# A nanobody on the strands of a DUF4177 protein

The starting design is a nanobody that sits across the β-strands of a DUF4177 domain-containing protein from Spirosoma oryzae.

Target sequence: MTNTIQFIAIDDTGRYQQRRWVMPSVDTSFSVLNILVNQGWQLRAITLTDVQGHSIDLPTDAFDGAPMSWHLDQLQRQWQAVLGL

Starting nanobody: QVQLVESGGGLVQTGGSLRLSCAASGRTSDIQTMGWFRQAPGKEREFVSSIWRIIGVPFYANSVKGRFTISRDNAKNTVYLQMNSLKAEDTAVYYCAANVNFDADLNDVEGYDYWGQGTQVTVSS

Every statement about binding here comes from assessing predicted interfaces, so both structures and outcomes are computed, not measured. Numbering runs sequentially along each chain, without an antibody scheme.

The nanobody's CDR3 loop follows the target from Arg15 to Arg20, making backbone hydrogen bonds along the way. Its CDR2 loop covers a patch around the target's Ile8 and Ala45. Each variant is built on and compared with the baseline, the best design so far, and all mutations are in the nanobody.

## CDR3 and its neighbours along the Arg15–Arg20 strand

The variant p.Phe59Val + p.Phe102Asp + p.Asn107Leu is predicted to weaken binding sharply. In the baseline, Phe59 lies against the target's Ile8 and Tyr16, Phe102 against its Arg20, and Asn107 hydrogen-bonds to its Tyr16 backbone. The variant cannot be placed reliably on the target, and the blame cannot be assigned to any one mutation.

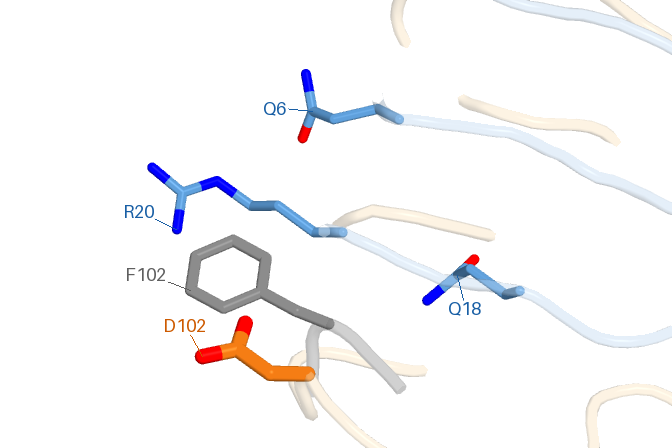
The p.Phe102Asp mutation laid onto the baseline pose, with the old side chain gray, the new one orange, and target Gln6, Gln18 and Arg20 blue. The close-ups each come from a single predicted structure, whose polar contacts are dashed; the text follows the consensus of the predictions, so the two can differ.

With p.Phe102His alone, predicted affinity is essentially unchanged, and the baseline stays. Histidine still rests against target Arg20, although the backbone hydrogen bond to target Gln18 disappears. Either flat ring seems an adequate partner for the arginine.

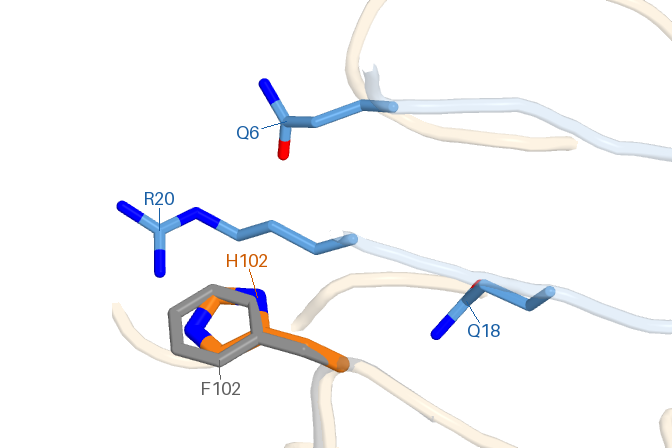
A close-up of p.Phe102His with target Gln6, Gln18 and Arg20.

Combining p.Ile55Val + p.Phe59Trp + p.Asp103Ala is predicted to diminish binding greatly. Ile55 normally touches target Asp57, while Asp103 hydrogen-bonds to the backbone of target Arg20. An alanine side chain cannot make that bond, and tryptophan may crowd Phe59's site, but no dependable pose emerges to test either idea.

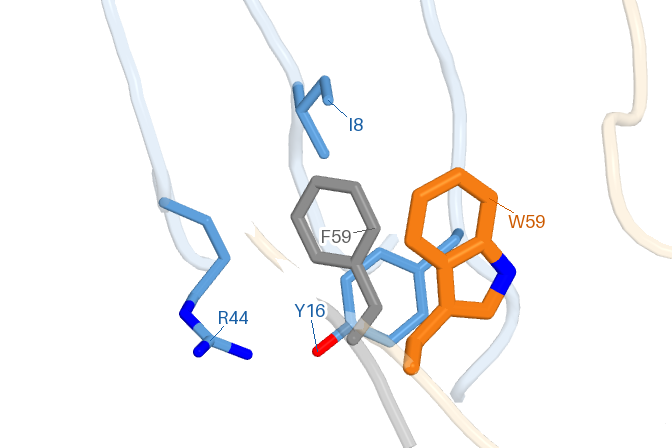
The p.Phe59Trp mutation beside target Ile8, Tyr16 and Arg44.

For p.Asn107Trp, predicted affinity decreases steeply. Asn107 fits against target Arg15 while bonding to the Tyr16 backbone, and replacing it is enough to leave the binding mode uncertain. A bulky indole probably cannot stand in for a small polar group so near the strand.

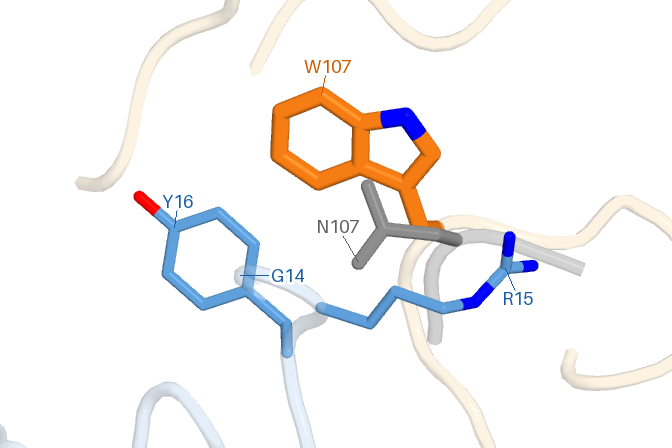
A view of p.Asn107Trp with target Gly14, Arg15 and Tyr16.

The combination p.Phe102Met + p.Asp105Glu + p.Leu106Gly is predicted to weaken binding severely. Baseline Asp105 forms a salt bridge with target Arg15, and Leu106 pairs backbones with target Tyr16 while nestling against Tyr16 and Gln18. Glycine would remove that side chain and loosen the loop, a plausible but unisolated reason why no clear pose is found.

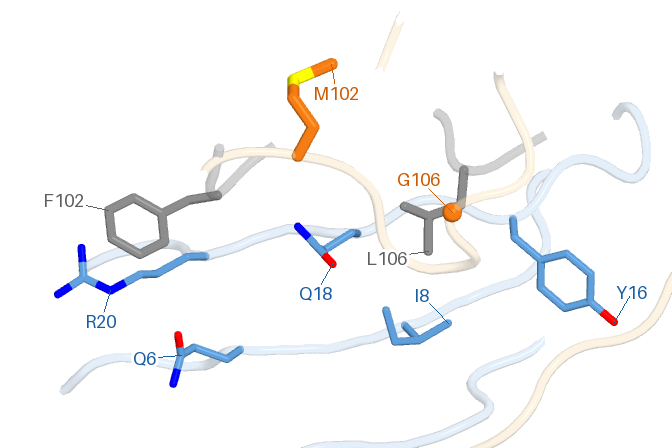
The p.Phe102Met + p.Leu106Gly mutations overlaid on the baseline pose, near target Tyr16, Gln18 and Arg20.

The variant p.Phe102His + p.Asp103Asn + p.Val109Pro is predicted to strengthen binding and becomes the baseline. His102 lies against target Arg20, and its backbone now bonds to that residue's backbone instead of to Gln18. Asn103 keeps aspartate's contacts with target Arg19 and Arg20, suggesting that the charge is dispensable. Position 109 has no lasting target contact before or after, though proline may stiffen the loop. Since histidine alone is neutral, the gain appears to need at least one companion mutation.

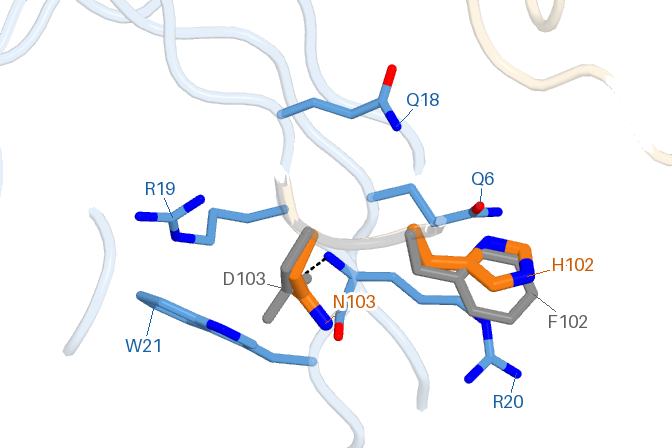
A close-up of p.Phe102His + p.Asp103Asn with target Gln18, Arg19, Arg20 and Trp21.

With p.Phe59Val + p.Asn103Arg + p.Asp108Tyr, predicted affinity decreases greatly. Valine offers less surface than Phe59, which now touches target Ile8, Tyr16 and Arg44, and arginine may be too long to reproduce Asn103's bond to target Arg20. Asp108 only grazes target Arg15. Without a trustworthy pose, the individual effects remain unclear.

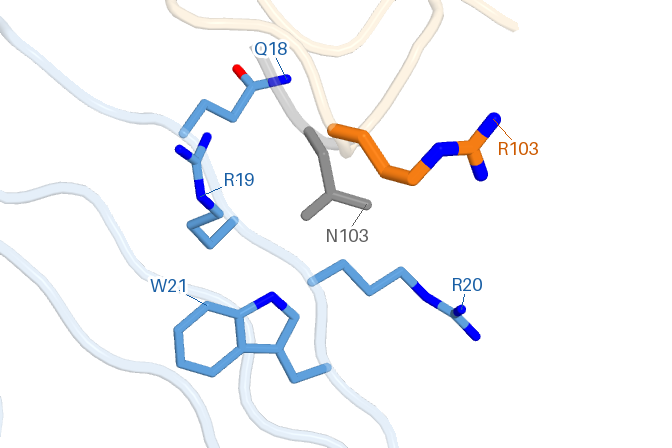
The p.Asn103Arg mutation superimposed on the baseline pose, beside target Gln18 through Trp21.

Introducing p.Gly111Asp leaves predicted binding about where it is, and the mutation is not kept. Neither residue makes a persistent contact with the target, which fits the lack of effect.

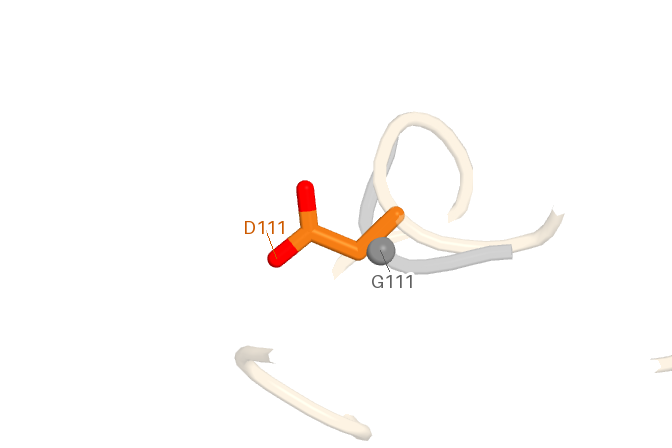
The p.Gly111Asp mutation, with no target residue near enough to draw.

## CDR2, the Ile8 patch and the adjoining strand

The variant p.Trp52Thr + p.Ile54Leu + p.Glu110Ser is predicted to boost binding and is carried forward. Beforehand, Trp52 covers target Gln6, Phe7, Ile8 and Ala45, while Ile54 reaches only Gln6. Afterwards, Thr52 touches just Ile8 and Leu54 takes over the whole patch. The smaller threonine seems to make room for leucine on this largely nonpolar surface, although neither mutation is tested alone.

Position 110 stays off the interface. Elsewhere, His102 gains a backbone bond to target Arg19, while framework residues Phe47 and Tyr60 lose their contacts with target Tyr16.

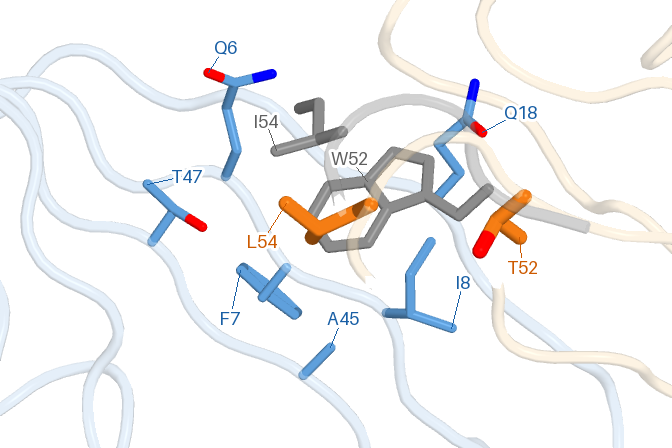
A view of p.Trp52Thr + p.Ile54Leu with target Gln6, Phe7, Ile8 and Ala45.

With p.Val57Trp + p.Asp105Thr + p.Asn107Asp, predicted affinity holds roughly steady, so the baseline stands. Where Val57 merely brushes target Ala45, tryptophan reaches Ile8 and Arg44. Thr105 hydrogen-bonds to target Gln17, and the salt bridge with target Arg15 passes to Asp107, which preserves the bond to the Tyr16 backbone. Phe47 and Tyr60 regain target Tyr16, but His102 loses its backbone bonds to target Arg19 and Arg20. The gains and losses may simply cancel.

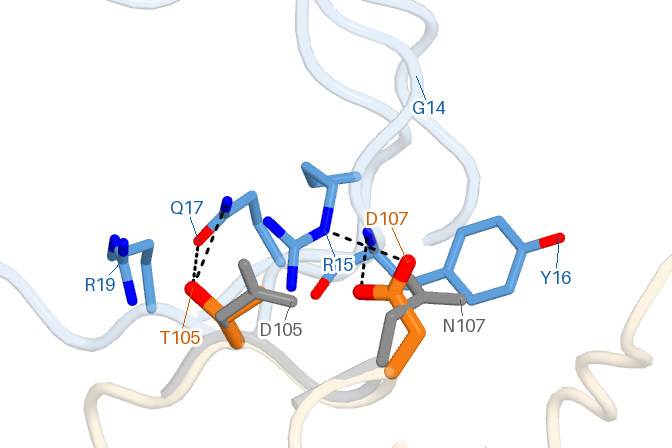
The p.Asp105Thr + p.Asn107Asp mutations alongside target Arg15, Tyr16 and Gln17.

On its own, p.Thr52Ile is predicted to diminish binding drastically. Thr52 sits against target Ile8, and exchanging its hydroxyl for an ethyl group leaves no convincing pose. Size alone is a poor explanation, since tryptophan fits here in the starting design. With Leu54 occupying the patch, however, space may be tight, or the hydroxyl may help shape the loop.

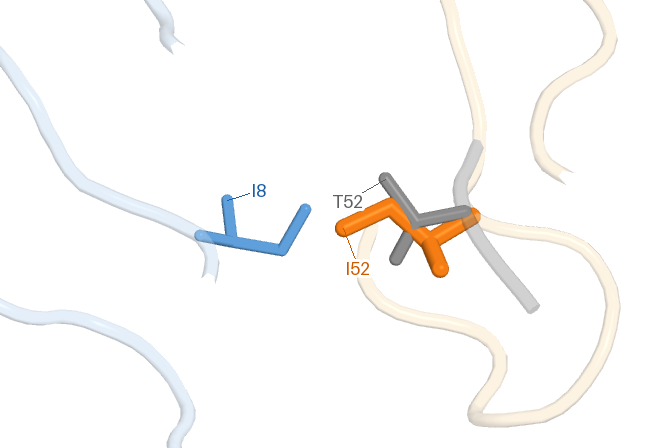
The p.Thr52Ile mutation laid onto the baseline pose, next to target Ile8.

With p.Pro58Thr, predicted affinity increases, giving a new baseline. Neither residue holds a contact with the target, so the effect looks indirect. Neighbouring Val57 now settles against target Ile8 and Arg44 and Phe47 returns to target Tyr16, while Asp105 leaves target Gln17. Removing proline's backbone constraint may let CDR2 seat more closely.

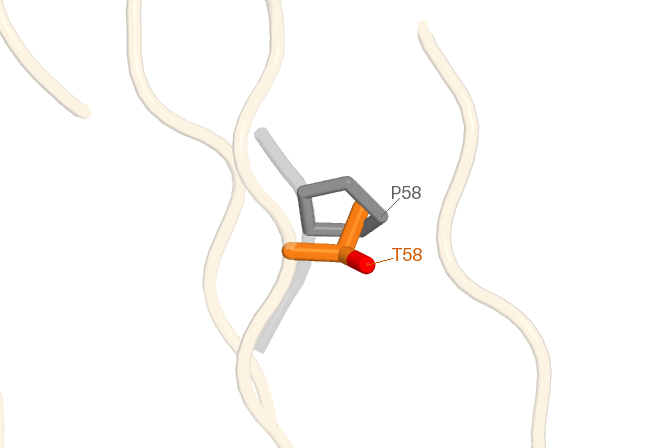
A close-up of p.Pro58Thr, with no target residue within drawing range.

The variant p.Leu54Tyr + p.Asn99Ser + p.Asn103Asp is predicted to weaken binding substantially. Tyr54 abandons leucine's patch on target Gln6, Phe7, Ile8 and Ala45, instead touching and hydrogen-bonding to Thr47 and Asp57. Ser99 keeps the bond to target Gln18, Asp103 keeps asparagine's contacts, and Ala104 adds packing against Gln18. The vacated patch is therefore the likeliest cause, with new polar contacts apparently a poor substitute.

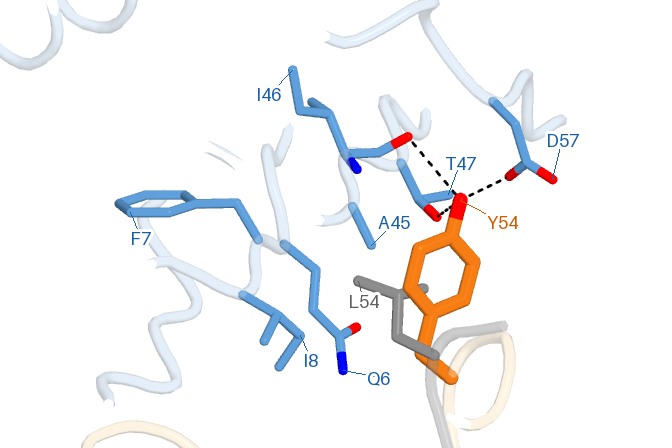
The p.Leu54Tyr mutation among target Gln6, Phe7, Ile8, Ala45, Thr47 and Asp57.

## Loop contacts from Tyr16 across to Ala45

For p.Asn99Gln + p.Leu106Met + p.Asn107Trp, predicted affinity decreases sharply. Baseline Asn99 bonds to target Gln18, and Leu106 and Asn107 both hold target Tyr16 through packing and bonds to its backbone. The variant has no well-defined placement. Trp107 could account for this, given its earlier effect alone, so little can be concluded about the other mutations.

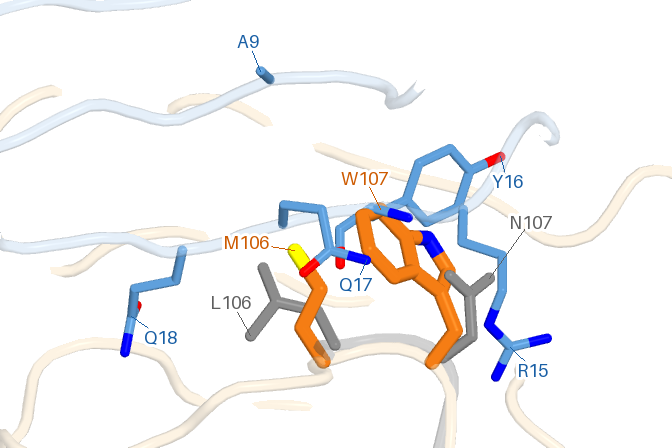
The p.Leu106Met + p.Asn107Trp mutations overlaid on the baseline pose, with target Arg15 through Gln18.

Together, p.Thr52Pro + p.Asn103Gly + p.Asn107Ser are predicted to diminish binding heavily. The original residues touch target Ile8, Arg19 and Arg15, respectively, and both asparagines bond to the target's backbone. Proline may distort CDR2, while glycine and serine may fall short of the strand, but the modelled complex is too uncertain to tell.

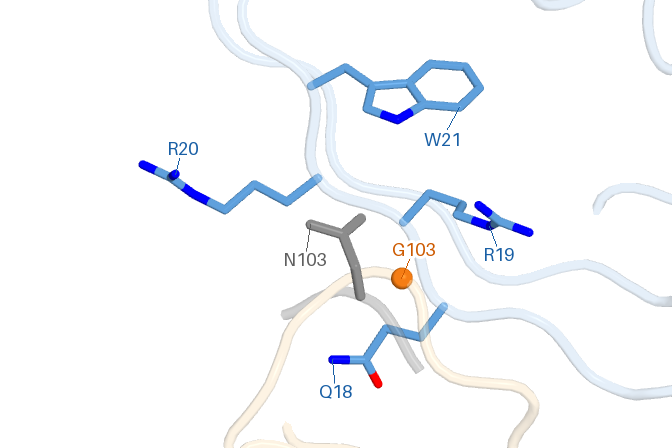
A view of p.Asn103Gly with target Gln18, Arg19, Arg20 and Trp21.

The mutation p.Ile55Gly is predicted to strengthen binding and is kept. Ile55 leans on target Ala45, whereas glycine hardly reaches it, so the contacts do not explain the gain. Glycine's conformational freedom might ease the turn beside Leu54.

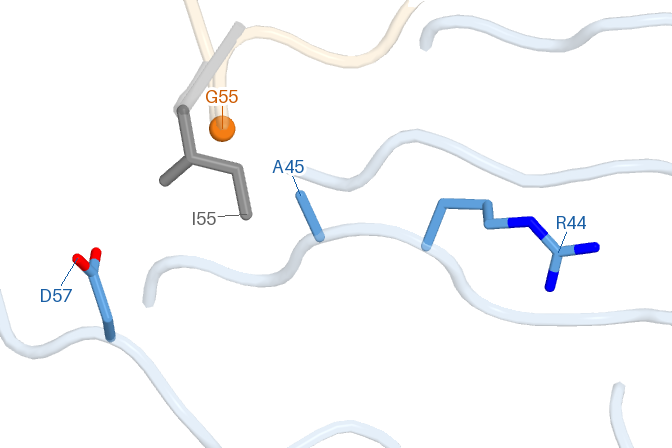
The p.Ile55Gly mutation near target Arg44, Ala45 and Asp57.

## The whole interface

The best design carries p.Trp52Thr + p.Ile54Leu + p.Ile55Gly + p.Pro58Thr + p.Phe102His + p.Asp103Asn + p.Val109Pro + p.Glu110Ser. It is predicted to bind far more strongly than the starting nanobody, and its interface is modelled with confidence.

Final sequence: QVQLVESGGGLVQTGGSLRLSCAASGRTSDIQTMGWFRQAPGKEREFVSSITRLGGVTFYANSVKGRFTISRDNAKNTVYLQMNSLKAEDTAVYYCAANVNHNADLNDPSGYDYWGQGTQVTVSS

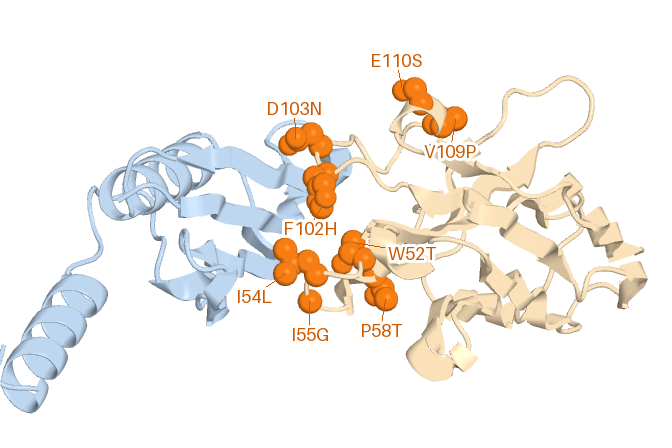
The final complex, with the target pale blue, the nanobody pale orange, and side chains that differ from the start as orange spheres.

Along the target's Arg15–Arg20 strand, the predictions favor a CDR3 that pairs backbone to backbone through His102, Ala104 and Leu106. They support a flat ring at 102, leucine at 106, and compact hydrogen-bonding side chains, asparagine or aspartate, at 103 and 107. An aspartate at 105 or 107 can meet target Arg15, while the nanobody's Thr33 and Asn99 supply polar partners for target Gln18.

Around the target's Ile8, they favor nonpolar coverage from Leu54, Val57 and Phe59, supported by threonine at 52 and 58 and glycine at 55. The clearest things to avoid are tryptophan at 107 and isoleucine at 52 alongside Leu54, each predicted to be very costly alone. Tyrosine at 54, replacements for Phe59 or Leu106, and alanine, glycine or arginine at 103 also look risky, though that evidence comes only from combined mutations.